Designing a minibinder against a bacterial ArsR family regulator

A phenylalanine stands out from a helix near the start of the target, a bacterial transcriptional regulator of the ArsR family. Around it lies a mostly nonpolar surface with charged residues at its edges, which a 71-residue minibinder faces with its second and third helices. Every structure here is computed, and every effect comes from a model's assessment of the predicted interface, not from a measurement.

Target sequence: MERALEVFAAMSDRTRVRLYRLLLDAKKEIAVCELIDAVQESQYNVSRHLQVLKTAGLAKENRRGRWILYSVADNDGPDVSGVVMSMDEKAFKEDRARLKKRLSLRNGDEIVSCTLARELMETTKGGSDK

Starting binder: SEQRKLMNELLEAYNKFKELFEKKKAGEEVDEEELNEAIFDVLEAFAKFYKKYPNDPELRRVARDFLRAVQ

The predicted pose of the binder on its target:
């Protein structure tokens, strides 16, 4: 319906599609800073895109303490997820690998701060000067 | 007209996507990067049209066809 057209149009941005695909693949709550690290975009842009997804009913936001978490909304009306899931996963492979690495820093359910995560990941980055 | 121009761009993008996607479904070799670009082209053209002409019934038809094609 009119809502469905609005939701479909919300998928017109490549970074927004990349974020949505990460949420679909992860099937769990992901912190904003973890998504930022995964897609390698600015905090401002990622936050703006997540709000668009939330307003469109494609993602839901949950605050847990100082963390803002995102996950796929259970009651998305149109089957837009089918469009995104039909896309070749090779286009999202790097995003998924970076997210997997970032999530591996969690201690059980404890999310690692963006600052600490960046320090841990920078000690292992390629092209290091030894 | 601008409305017709934007709808023609959307239909052109959709037809290219559908051609590539049908080849893939038939087991033919398809450039996956080209197919993903075609999908983004459809989405971008859709949003451009929707922003200016959200009530055009042909837009609703194209959306349904696109969703049906990927199922």
């Amino acid at each position: 319906m009119e809502r469905a057209l609005e939701v479909f149009a919300a998928m017109s941005d490549r970074t927004r599609v990349r974020l949505y695909r990460l949420l679909l693949d992860a099937k769990k709550e992901i912190a904003v800073c973890e998504l930022i690290d995964a897609v390698q975009e600015s905090q401002y842009n990622v936050s703006r895109h997540l709000q668009v997804l939330k307003t469109a009913g494609l993602a839901k936001e949950n605050r847990r303490g100082r963390w803002i978490l995102y996950s796929v909304a259970d009651n998305d009306g149109p089957d837009v997820s089918g469009v995104v899931m039909s896309m070749d996963e090779k286009a999202f492979k790097e995003d998924r690998a970076r997210l997997k690495k970032r999530l591996s820093l969690r201690n059980g359910d404890e999310i690692v701060s963006c600052t600490l995560a960046r320090e841990l990941m920078e000690t292992t980055k390629g092209g290091s000067d030894k | 007209s601008e409305q017709r121009k934007l709808m023609n761009e959307l239909l052109e993008a959709y037809n290219k996507f559908k051609e590539l996607f049908e080849k893939k479904k038939a087991g033919e070799e398809v450039d996956e990067e080209e197919l993903n670009e075609a999908i983004f082209d459809v989405l971008e053209a859709f949003a451009k049209f929707y922003k200016k002409y959200p009530n055009d019934p042909e837009l609703r038809r194209v959306a349904r066809d696109f969703l049906r094609a990927v199922q």

Each variant makes one swap in the binder and is compared with the incumbent, the best design so far.

1. Does R to L at position 60 do anything to predicted binding? This arginine, in the binder's third helix, forms a salt bridge with target E2 and rests against target L5. Not really: the swap is neutral, and the incumbent stays. Leucine touches both of those residues, while binder R64 picks up a salt bridge to E2, which may make up for the lost one.

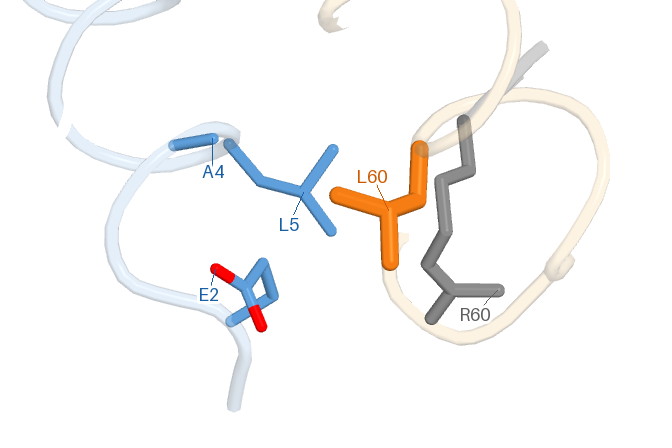
R to L at position 60 beside target E2, A4 and L5, with the old side chain gray, the new one orange and the target's residues blue. These views use one predicted model apiece and draw its polar contacts as dashes; some don't hold up in repeat predictions, and the text doesn't count them.

2. Is N to E at position 36 a predicted improvement? The asparagine, in the second helix, lies against target M87 and D88 and hydrogen-bonds to the backbone of D88. No, it is a large step backward and is dropped. The model cannot place this variant reliably, so its contacts are unknown. A plausible cause is that glutamate brings a negative charge next to D88 while giving up the amide's ability to donate a hydrogen bond.

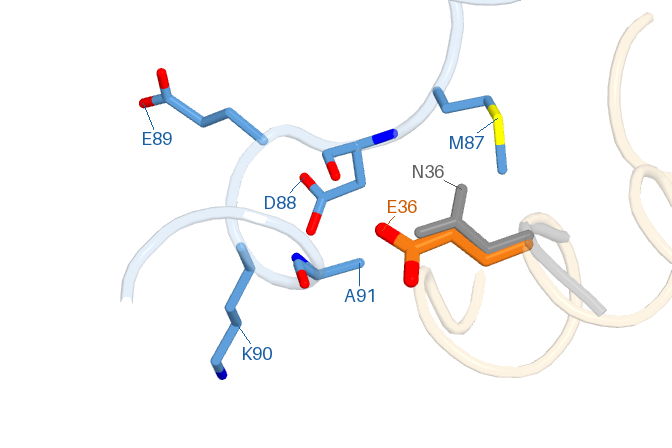
N to E at position 36, with the variant laid onto the earlier design's pose, near target M87, D88, E89, K90 and A91.

3. Does E to Q at position 32 favour predicted binding or disfavour it? This second-helix glutamate touches target D88, putting like charges close together. Neither, it seems, so the incumbent stands. Glutamine keeps the contact without the charge, and binder F21 and L43 now reach target S86 and S12, respectively. Any repulsion may be mild, perhaps because water screens it.

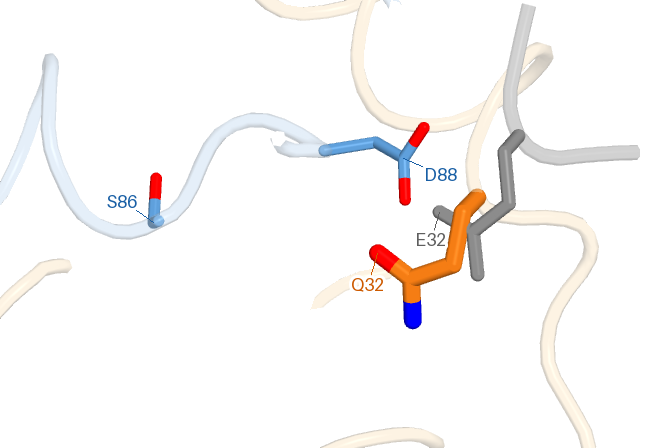
E to Q at position 32, with target S86 and D88.

4. Does F to H at position 66 change modelled binding? The phenylalanine, in the third helix, sits against target F8 and V83. Yes, it weakens it, and the swap is discarded. No dependable bound arrangement emerges. Histidine is smaller and more polar, so it probably makes a poorer cover for this greasy surface.

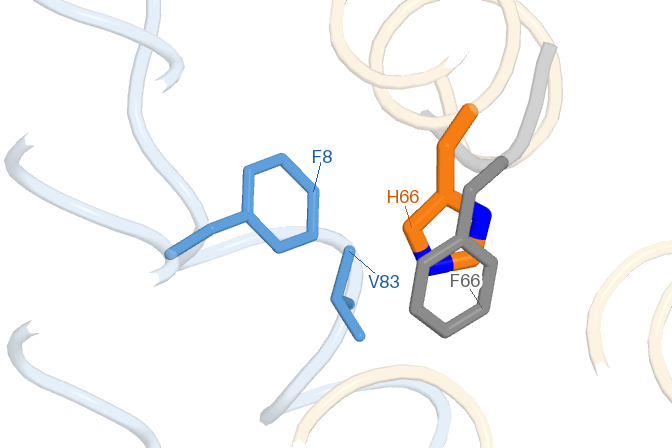
F to H at position 66, with target F8 and V83.

5. Does Q to E at position 71 improve on the incumbent in the prediction? The glutamine ends the binder chain and makes no lasting contact with the target. No, the variant is on par and is not kept. Glutamate finds no steady partner either, which probably explains why the added charge matters so little.

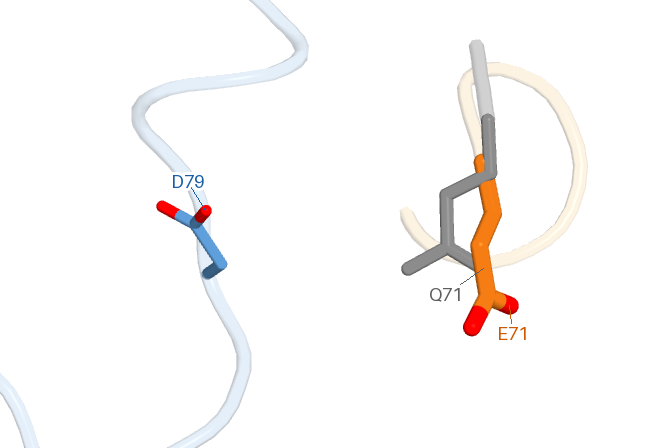
Q to E at position 71, with target D79.

6. Is the opposite charge, Q to K at position 71, predicted to help or hinder binding? The swap replaces the same unengaged glutamine. Neither, it seems, and the incumbent holds. Lysine also fails to settle against the target, even at acidic D79. With both charges tolerated, this chain end appears to lie outside the working interface.

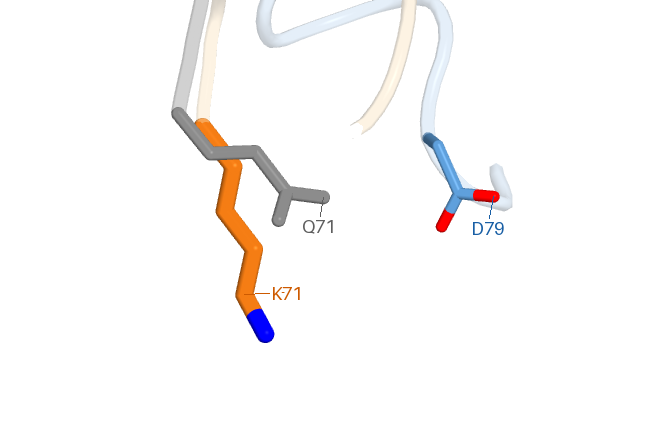
Q to K at position 71, with target D79.

7. Does L to F at position 43 have any effect on predicted binding? This second-helix leucine contacts target F8 and M11. Yes, it strengthens it, and the variant becomes the incumbent. Phenylalanine keeps those partners and also reaches target V80 and V83. The larger ring seems to span two parts of the nonpolar surface, filling space that leucine leaves open.

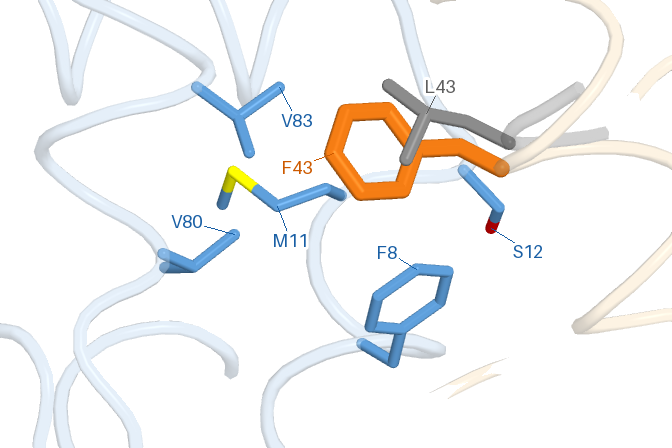
L to F at position 43, with target F8, M11, S12, V80 and V83.

8. Is I to A at position 39 an advance in modelled binding? The isoleucine, one turn back along the second helix, leans on target M87. No, it is a step backward, so I39 stays. Alanine only grazes M87, and new contacts from binder L59 to target L5 and binder R60 to target M1 do not compensate. A methyl group is probably too short to shield the methionine from water.

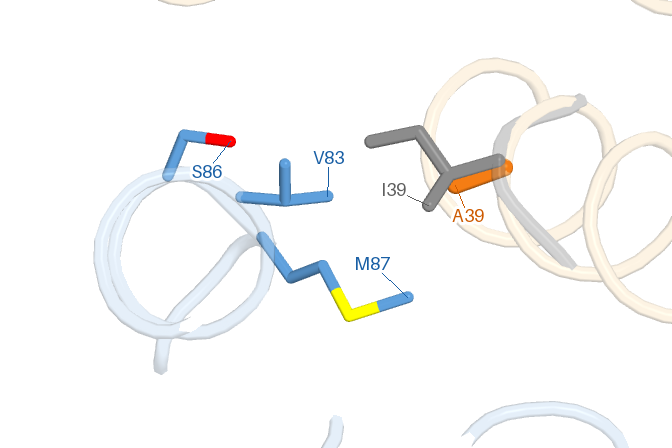
I to A at position 39, with target V83, S86 and M87.

9. With F43 now in the binder, does E to Q at position 32 favour or disfavour predicted binding? The glutamate still sits against the like-charged target D88. The swap disfavours it this time and is left behind. Glutamine still touches D88, but binder F43 loses target V80. That may reflect a small shift in how the binder sits, though the local contacts do not explain it. A swap that is neutral in one design need not be neutral in the next.

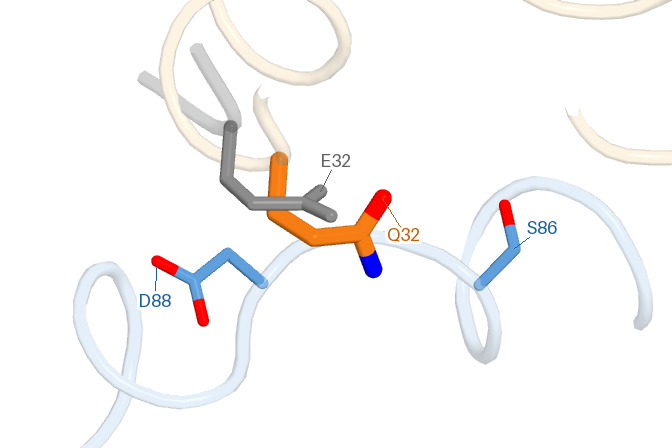
E to Q at position 32 in the binder carrying F43, with target S86 and D88.

10. Does F to M at position 46 alter predicted binding? This second-helix phenylalanine presses against target L5 and F8. Yes, it strengthens it greatly, giving a new incumbent. Methionine itself touches only F8, but its neighbours rearrange: binder F43 gains target S12, binder A47 gains F8, and binder Y50 gains target A4 while leaving A9. Binder F66 also parts from F8. A slimmer side chain may let the whole helix seat better than the bulky ring allows.

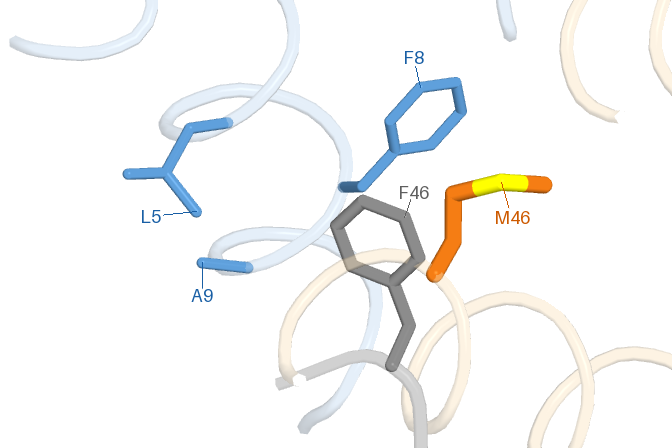
F to M at position 46, with target L5, F8 and A9.

11. Is F to I at position 66 a predicted improvement? In the incumbent, this ring rests on target V83. No, it is a large step backward, and F66 stays. Isoleucine touches target F8 instead, and the newly gained contacts of binder F43, A47 and Y50 disappear. Others form, including a salt bridge from binder R60 to target E2, without rescuing the variant. Since histidine also fares poorly here, the position seems to need a ring that is both large and nonpolar.

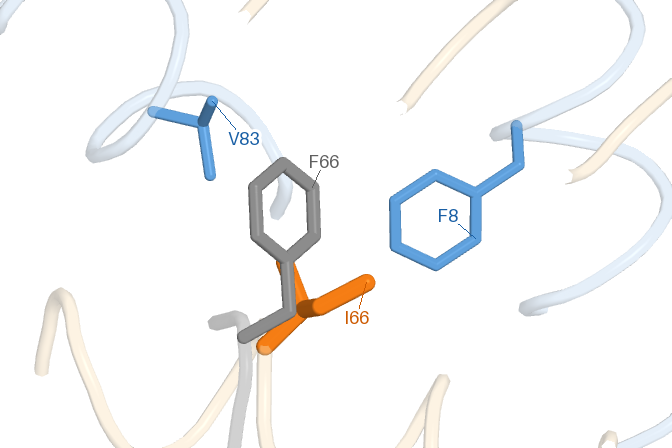
F to I at position 66, with target F8 and V83.

12. Does F to L at position 43 work for or against modelled binding? The phenylalanine now contacts target F8, M11, S12, V80 and V83. The swap works strongly against it and is discarded. Leucine retains only F8 and M11, and binder I39 loses target V83 as well. This reversal supports the idea that the ring's reach across to the valines matters, even with methionine at position 46.

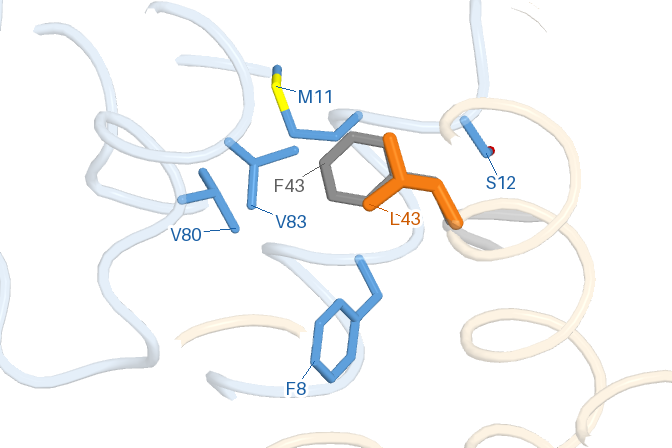
F to L at position 43, with target F8, M11, S12, V80 and V83.

13. Does M to L at position 46 do anything to predicted binding? The methionine's partner is target F8. Yes, it strengthens it, and this variant takes over as incumbent. Leucine touches the same residue, and the gain comes even though binder N36 loses its hydrogen bond to the backbone of target D88. The contacts do not account for the improvement. Leucine may fit more compactly, and having fewer rotatable bonds than methionine, it may give up less freedom on binding.

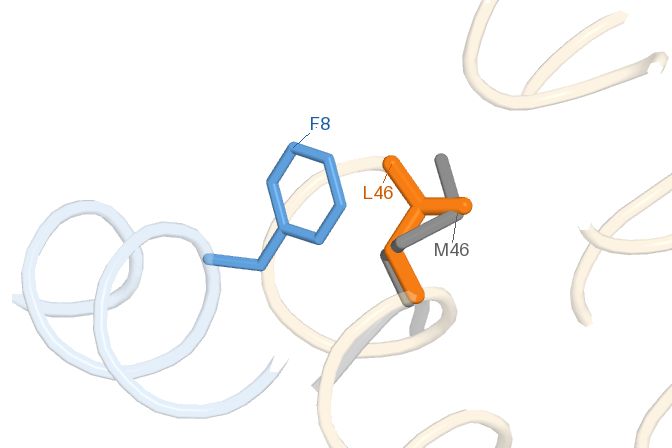
M to L at position 46, with target F8.

14. Is A to I at position 63 predicted to beat the incumbent? This small third-helix residue lies against target F8. No, it is on par, so alanine remains. Isoleucine keeps F8 and adds target M1, but binder Y50 and L67 both lose touch with F8. The extra bulk appears to trade its neighbours' contacts for its own.

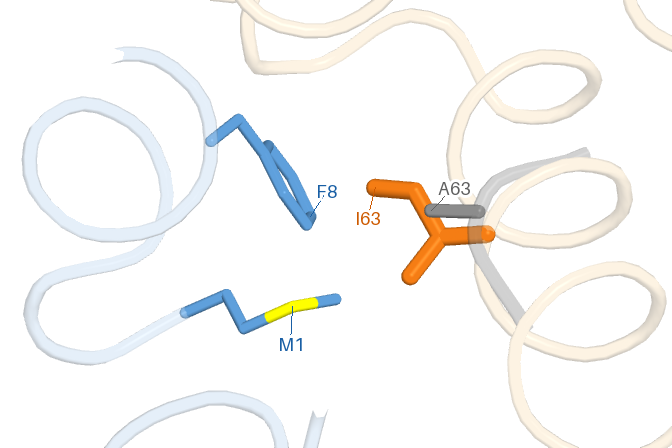
A to I at position 63, with target M1 and F8.

15. Does E to N at position 32 favour or disfavour computed binding? The glutamate remains close to the negative charge of target D88. Neither, it seems, and E32 is retained. Asparagine touches D88 and hydrogen-bonds to it, while binder N36 regains its bond to the D88 backbone. Such bonds may be worth little more than the bonds to water they replace. As with glutamine, removing this charge brings no predicted benefit.

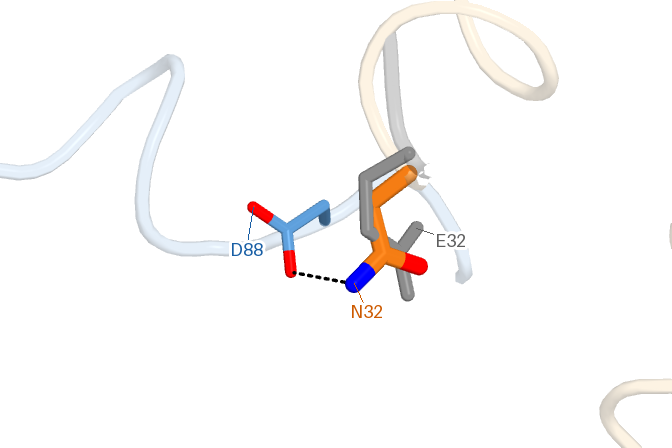
E to N at position 32, with target D88.

16. Does L to Y at position 67 make a difference to predicted binding? The leucine, late in the third helix, nestles among target F8, P78 and V80. Yes, it weakens it sharply, and the incumbent stays. Tyrosine keeps only P78. Its long ring and polar hydroxyl probably cannot fit the nonpolar recess that leucine occupies.

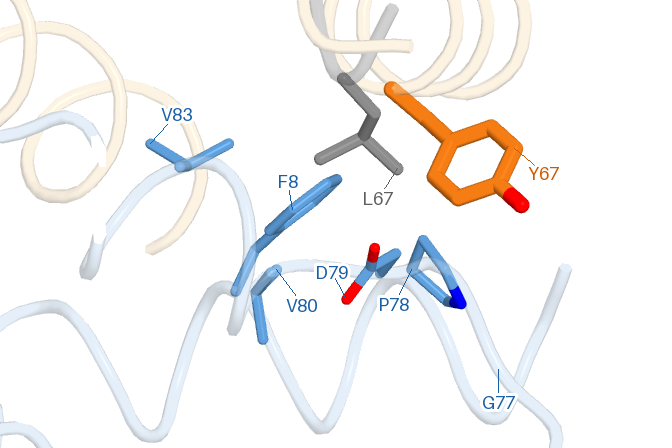
L to Y at position 67, with target F8, G77, P78, D79, V80 and V83.

17. Is Y to A at position 50 an improvement in modelled binding? This second-helix tyrosine covers target A4, L5 and F8. No, it is a step backward and is not adopted. Alanine reaches only L5, and the return of the hydrogen bond from binder N36 to the target's D88 backbone does not offset the loss. The broad ring seems useful for covering this end of the target helix.

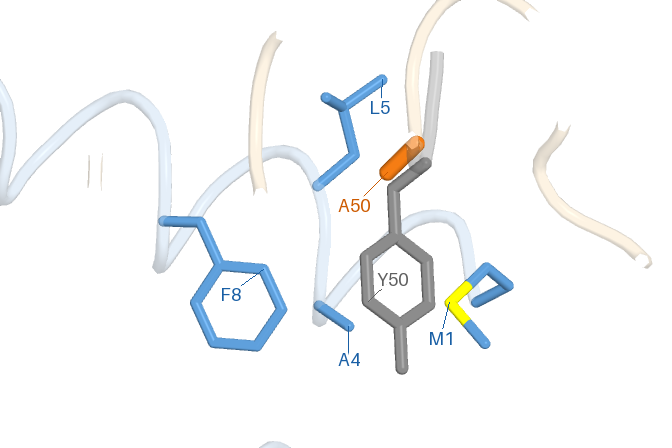
Y to A at position 50, with target M1, A4, L5 and F8.

The best design overall is variant 13. It differs from the start by L to F at position 43 and F to L at position 46, the latter reached by way of methionine. Its interface is modelled with confidence, and it is predicted to bind far better than the starting design.

Final binder: SEQRKLMNELLEAYNKFKELFEKKKAGEEVDEEELNEAIFDVFEALAKFYKKYPNDPELRRVARDFLRAVQ

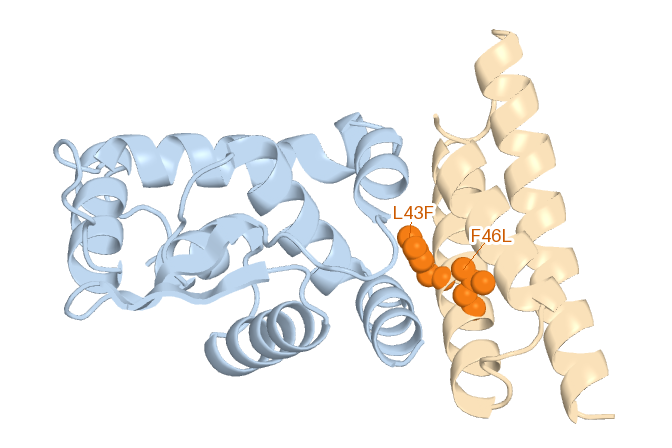
The whole final complex, with the target pale blue, the binder pale orange and the side chains that differ from the start as orange spheres.

What does this target want from a binder? The predictions favour a well-fitted nonpolar surface around target F8 that extends to V80, V83 and M87. On the binder, that means phenylalanine at 43 to span the patch, phenylalanine at 66 against V83, and leucine at 67 among F8, P78 and V80. Position 46 does best with leucine, ahead of methionine and well ahead of phenylalanine. Isoleucine at 39 and tyrosine at 50 cover the flanks, and shrinking either to alanine carries a predicted cost. Binder F40 lies against target R14, V17 and M87, but no swap tests it.

The predictions argue against glutamate in place of asparagine at 36, near target D88, and against histidine or isoleucine at 66 and tyrosine at 67. They show no reward for removing the charge at 32 or 60, adding one at 71, or enlarging 63. Overall, they favour matching each nonpolar side chain to the space available over adding bulk or hydrogen bonds for their own sake.